Interviewer: The target is the HTH-type transcriptional regulator SarZ from Actinomycetes.

Target sequence: MQTRNDPLALESQICFALAVASRGVISAYRSVLEPINLTHPQYLVMLALWQHERLPVRKIAELLRLEAATVSPLIKRLEALDYVEKRRSSHDERIVEVSLTETGAKLRKTAEAIPGQMMAKLDMGEADLCELHSTMTRLIEAVDASHAQQQESSAQA

Starting minibinder: HMSRRERVKRALSIAKEIQAELERQLEELDDSSGKGPSSEYRDKHFSIMEKLIAIQDEKQYLESLLQ

A model of the two together, with the target as the first chain:
Amino acid sequence: MQTRNDPLALESQICFALAVASRGVISAYRSVLEPINLTHPQYLVMLALWQHERLPVRKIAELLRLEAATVSPLIKRLEALDYVEKRRSSHDERIVEVSLTETGAKLRKTAEAIPGQMMAKLDMGEADLCELHSTMTRLIEAVDASHAQQQESSAQA
Amino acid sequence: HMSRRERVKRALSIAKEIQAELERQLEELDDSSGKGPSSEYRDKHFSIMEKLIAIQDEKQYLESLLQ
């Protein structure tokens, strides 16, 4: 029974739910990522490289929605682990590209178990996660659209 | 007696300083951890990254106010 539908009730706030869920999910990845020596942000870099194989630093930062200065230490650590390497682009020597080493590429097979491990850990099925991802994608798109509109209004002023 | 624009610029400068310090902390953490990551390393790395993301968001917001 929900007779107290206060629009300002804390437990009804989407912003609060998103913050708690984000911290909780990222924290849950710790035990799953421990065997491959990655923190969650380092794992995100690896996900981008397993998908694209080779990327400029600026593209990795764009995909993760981080600044290049924030991504550089993540890449430096992954290089120290021998998961990635840096090389200058053959097309433009000013561009530094990050690519997988053989060790980093082989790690993908171990990492393929991680989504299933997370589903089991959170007790959420594939259908639930797909619906959640669709809803989060729409929210991200709405936020992006809001920022684009705000930026357009400022430019016209 | 600071204008709104001057207050935003000052806030942005402080945010940039906080971001630079967090980035320095992350590099120091990585330099000191040479071997495989410990639970202490993972906890600190998570904390620093959470703060970096938050300050990056604040910085981007402040920059939008100057445009």

All structures and effects on binding here are computed, not measured.

Is the predicted interaction with the target likely to be reinforced by F46Y?

Designer: Yes, likely reinforced. In the binder's second helix, F46 rests against target I26. Tyrosine keeps that contact, reaches target R30, T39 and H40, and hydrogen-bonds to the H40 backbone, suggesting that a polar tip suits this spot. F46Y joins the baseline.

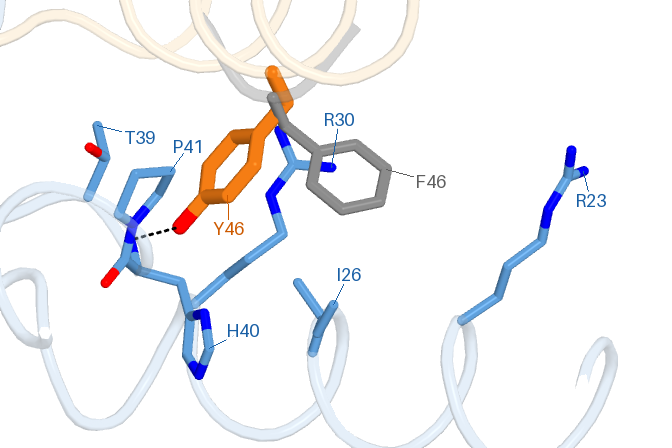
F46Y beside target I26, R30, T39 and H40, with the old side chain gray, the new one orange and target residues blue. Each close-up shows one of several predicted models, with close polar atoms joined by dashes; the description keeps to bonds found in a majority of the models.

Interviewer: Suppose someone swaps in H45Y. Is that a predicted upgrade for binding?

Designer: No, a large downgrade. Binder H45, in the second helix, hydrogen-bonds to target T39 and lies against Q42. With tyrosine, the binder cannot be placed reliably, perhaps because the larger ring does not fit.

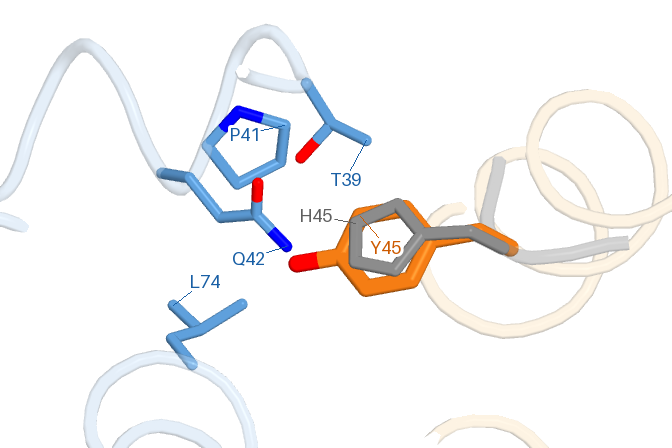
H45Y near target T39, P41 and Q42.

Interviewer: In which direction does P37H/I53V push modelled binding?

Designer: Upward. In the binder's loop, P37 simply touches target N37, whereas histidine hydrogen-bonds to both N37 and R77. Binder D30 and K35 gain polar links too, while the shorter V53 in the second helix nearly loses target L66. Both mutations are carried forward.

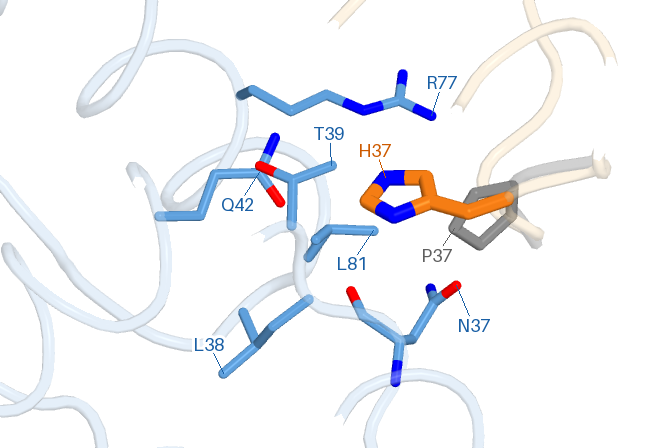
P37H near target N37 and R77.

Interviewer: Is D30W/D43Q expected to reinforce the interaction?

Designer: No, to undermine it severely. In the first helix, W30 lies against target R77 and A80 but gives up aspartate's salt bridge to R77. In the second, Q43 loses the bridge to target R30. Either negative charge, or both, may matter.

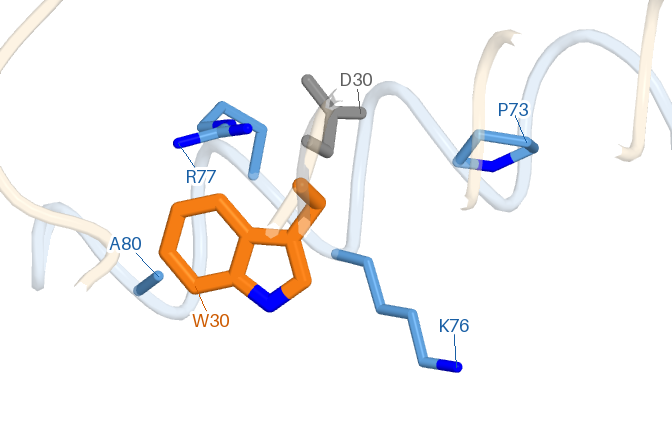
D30W near target R77 and A80.

Interviewer: Would K35Y/E50Y be an upgrade in the predictions?

Designer: No, a downgrade. Binder loop residue K35 hydrogen-bonds to target N37 and A80 and touches L81, while tyrosine only grazes the last two. Binder position 50 loses a faint contact with target R23, and binder D30 loses its salt bridge.

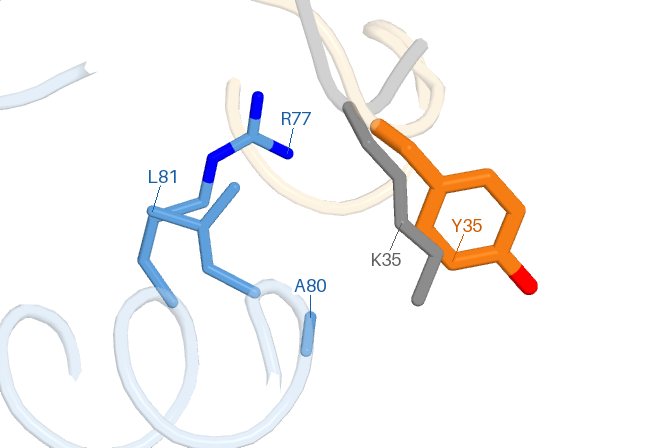
K35Y near target A80 and L81.

Interviewer: Which way does H37P/Y46F move predicted binding?

Designer: Sharply downward. Restoring these starting residues removes the histidine's hydrogen bonds to target N37 and R77 and the tyrosine's to the target H40 backbone. Neither replacement side chain can supply such bonds.

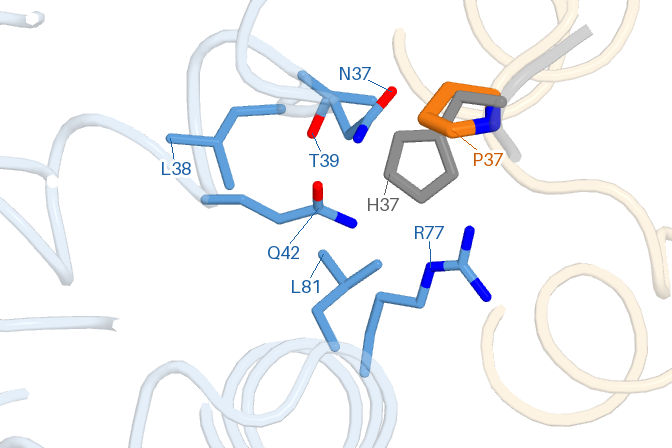
H37P near target N37, L38 and R77.

Interviewer: Is Y41Q likely to strengthen the modelled interaction?

Designer: No, it likely weakens it greatly. Y41, in the binder's second helix, hydrogen-bonds to target Q42 and leans on R77. Glutamine holds no lasting contact, and several loop bonds to target N37 vanish, so the ring may also support the binder's loop.

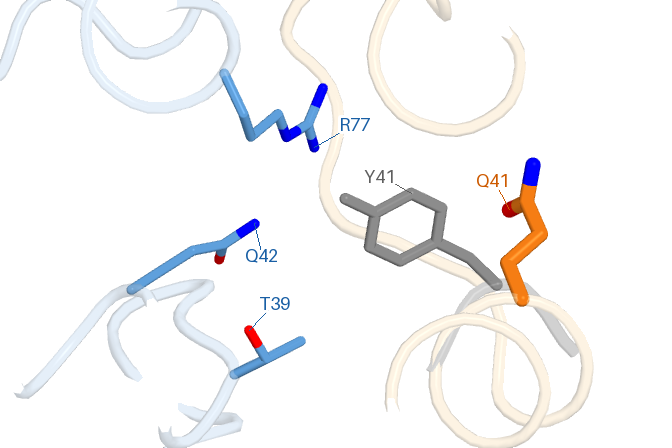
Y41Q near target Q42 and R77.

Interviewer: Suppose G34Y/M49S goes in. Is an upgrade expected?

Designer: No, a steep downgrade. The backbone of binder loop residue G34 bonds to target R77, and M49, in the second helix, nestles among target P41, T70 and L74. The mutant has no dependable bound structure, so lost hydrophobic contact and a strained loop are only possible explanations.

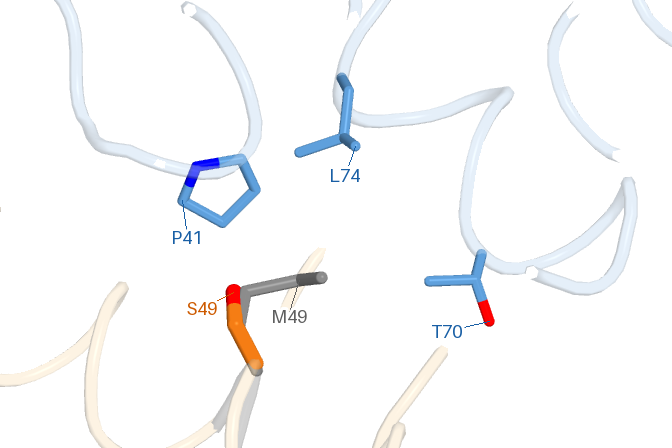
M49S near target P41, T70 and L74.

Interviewer: Where does Q19H/Q56H push computed binding?

Designer: Downward. In the first helix, H19 hydrogen-bonds to target T70 instead of E67. In the second, H56 stays against target L66 and E67 but lacks glutamine's bonds to the R65 and E67 backbone, which may be the cost.

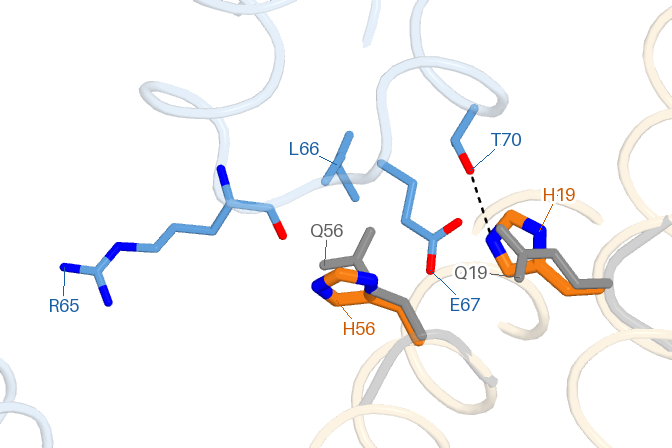
Q19H/Q56H near target R65, L66, E67 and T70.

Interviewer: Is H37P alone predicted to reinforce the interaction?

Designer: No, to undermine it. Proline still touches target N37, but the histidine's hydrogen bonds go, as do polar links from binder D30 and K35. Since binder V53 stays, this isolates the histidine's benefit.

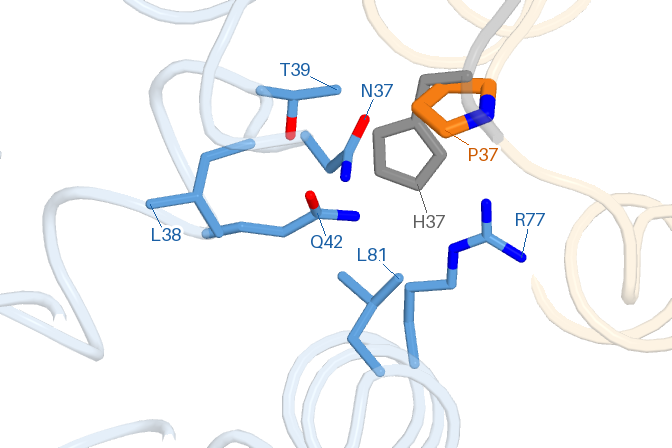
H37P near target N37 and R77.

Interviewer: Would swapping in G36I/H37P upgrade expected binding?

Designer: No, it is a downgrade. Binder G36 only brushes target N37, while binder H37 bonds to it. Neither replacement keeps a stable contact. Binder S33 gains a hydrogen bond to target R77, but binder D30 and G34 lose theirs.

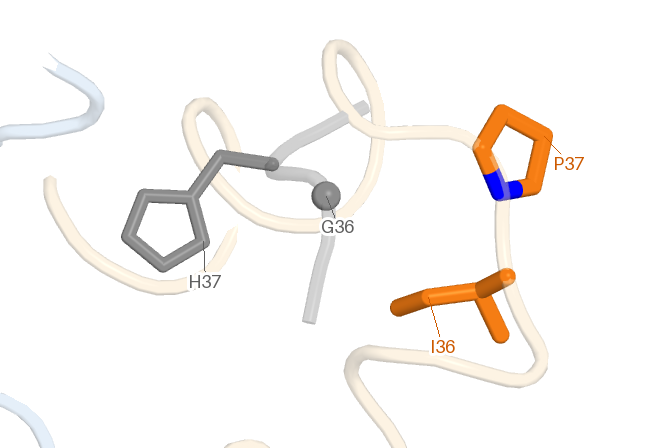
G36I/H37P, with the old binder laid onto the new pose.

Interviewer: In which direction does M49L push predicted binding?

Designer: Far downward. Leucine keeps methionine's contacts with target P41 and L74 but misses T70. Both are hydrophobic, so the site probably needs methionine's longer, unbranched shape.

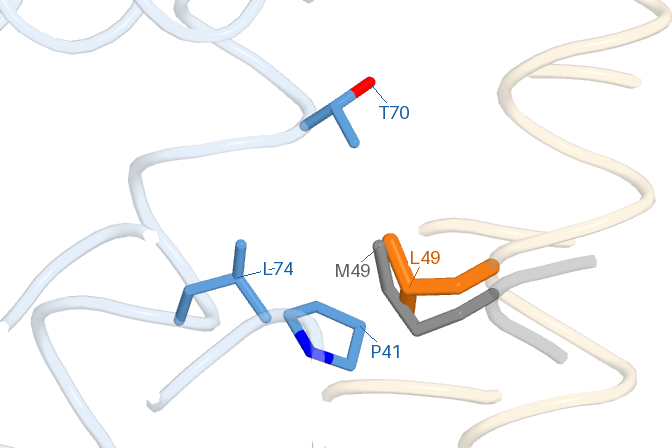
M49L near target P41, T70 and L74.

Interviewer: Is the modelled interaction likely to be reinforced by E23L/S33A?

Designer: Yes, greatly. In the first helix, binder E23 touches target A69 but sits near the negative E67. Leucine keeps the contact without the like charge. Binder loop position 33 only skims target R77 either way. Relief of repulsion is plausible, though neither mutation appears alone. Both enter the baseline.

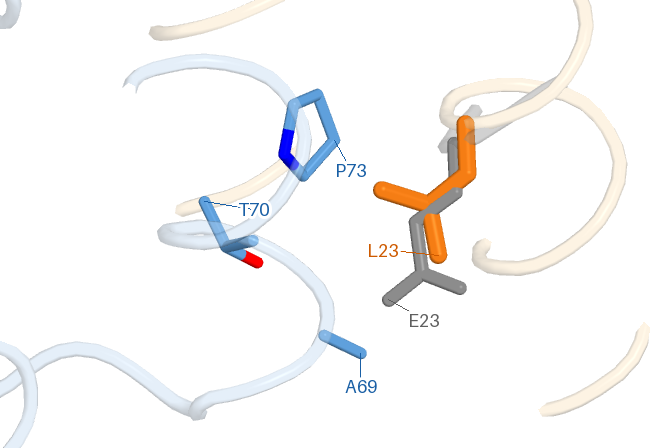
E23L near target A69, T70 and P73.

Interviewer: Suppose someone adds L26F/A33I. Is that a computed upgrade?

Designer: No, a major downgrade. Binder L26, in the first helix, rests on target P73. Phenylalanine also reaches target L74, which binder M49 then loses, hinting at crowding. Binder I33, like alanine, hardly meets target R77, and the loop loses backbone bonds to target N37.

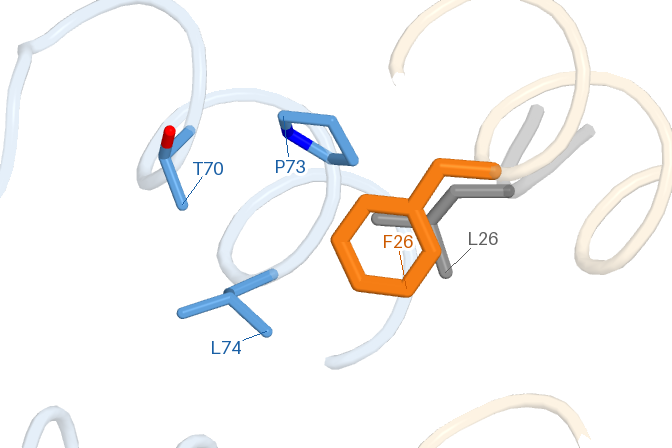
L26F near target P73 and L74.

Interviewer: Which way does G36D/Y46Q push predicted binding?

Designer: Nowhere; it stays about level, and the baseline stands. Binder position 36 still only grazes target N37. Q46 loses tyrosine's close contacts and its bond to target H40, but binder S39 and D30 gain hydrogen bonds to target R30 and R77 respectively, which may compensate.

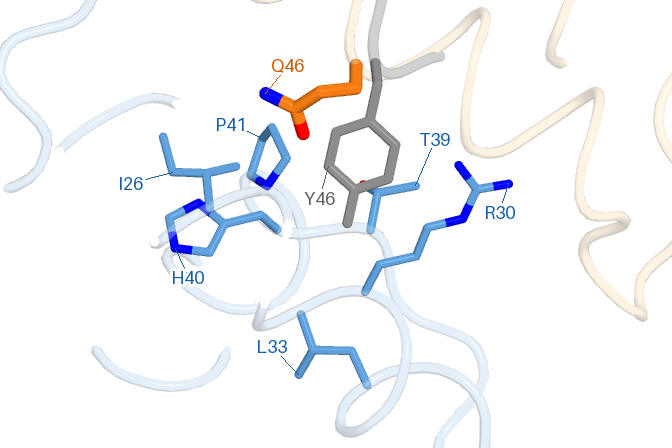
Y46Q near target I26, H40 and P41.

Interviewer: Is Q19H/Q56F expected to reinforce the interaction?

Designer: No, likely to undermine it. Binder H19 keeps a hydrogen bond to target E67 this time. F56 touches E67, but its side chain cannot bond to the target backbone, again suggesting a role for the amide of binder Q56.

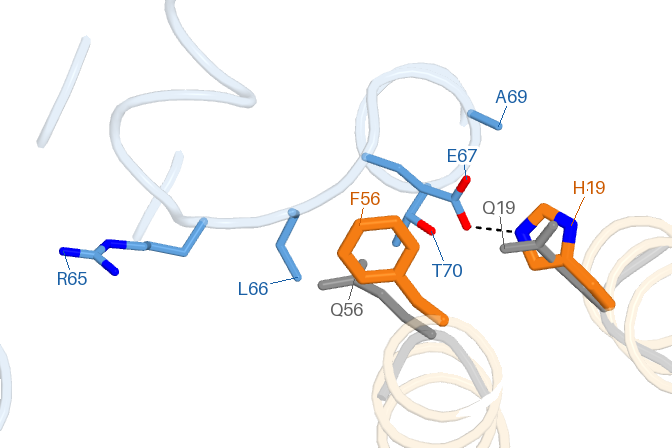
Q19H/Q56F near target R65, L66 and E67.

Interviewer: Would Y41N be an upgrade for modelled binding?

Designer: No, a large downgrade. Asparagine loses the bond to target Q42, and binder H37 lets go of target N37. As with glutamine, an amide apparently cannot replace tyrosine's ring and reach.

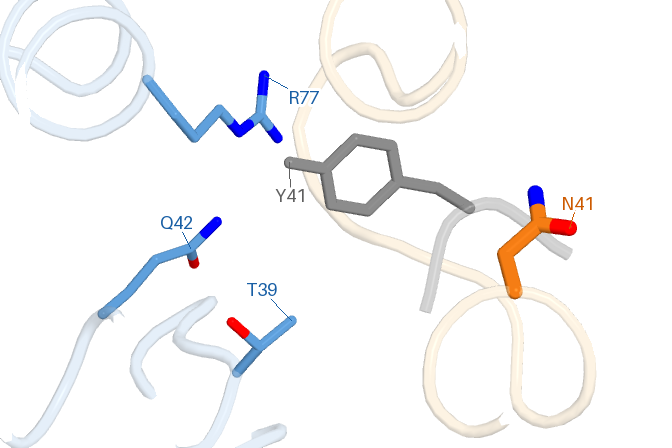
Y41N near target T39, Q42 and R77.

Interviewer: Which design comes out best overall?

Designer: The one carrying E23L/S33A/P37H/F46Y/I53V. It is predicted to bind far better than the start, with a confidently modelled interface.

Final sequence: HMSRRERVKRALSIAKEIQAELLRQLEELDDSAGKGHSSEYRDKHYSIMEKLVAIQDEKQYLESLLQ

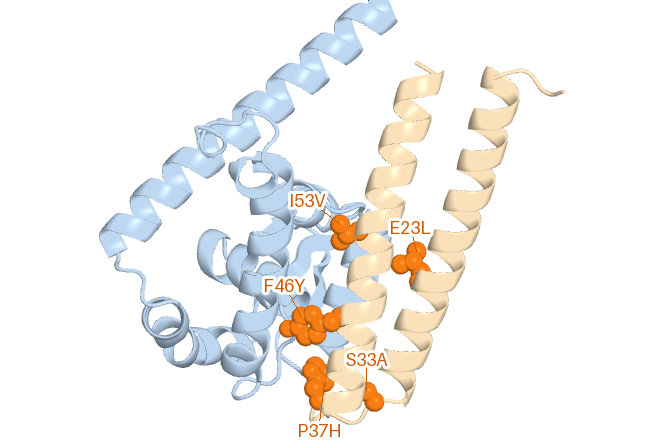
The final complex, with the target pale blue, the binder pale orange and side chains that differ from the start as orange spheres.

Interviewer: What does this target want from a binder?

Designer: Along the second helix, the predictions favor flexible, hydrophobic M49 against target P41, T70 and L74, aromatic Y41 reaching target Q42, and compact H45 bonding to target T39. Binder Y46 beats phenylalanine, though glutamine paired with G36D does about as well. In the loop they favor H37, with K35 retained, for hydrogen bonds around target N37 and R77.

On the less certain evidence of paired mutations, they favor uncharged L23 near target E67, acidic D30 and D43 facing target arginines, and the Q56 amide against the target backbone. They disfavor proline at binder position 37, short amides at 41, leucine at 49, and larger rings at 45 and possibly 26.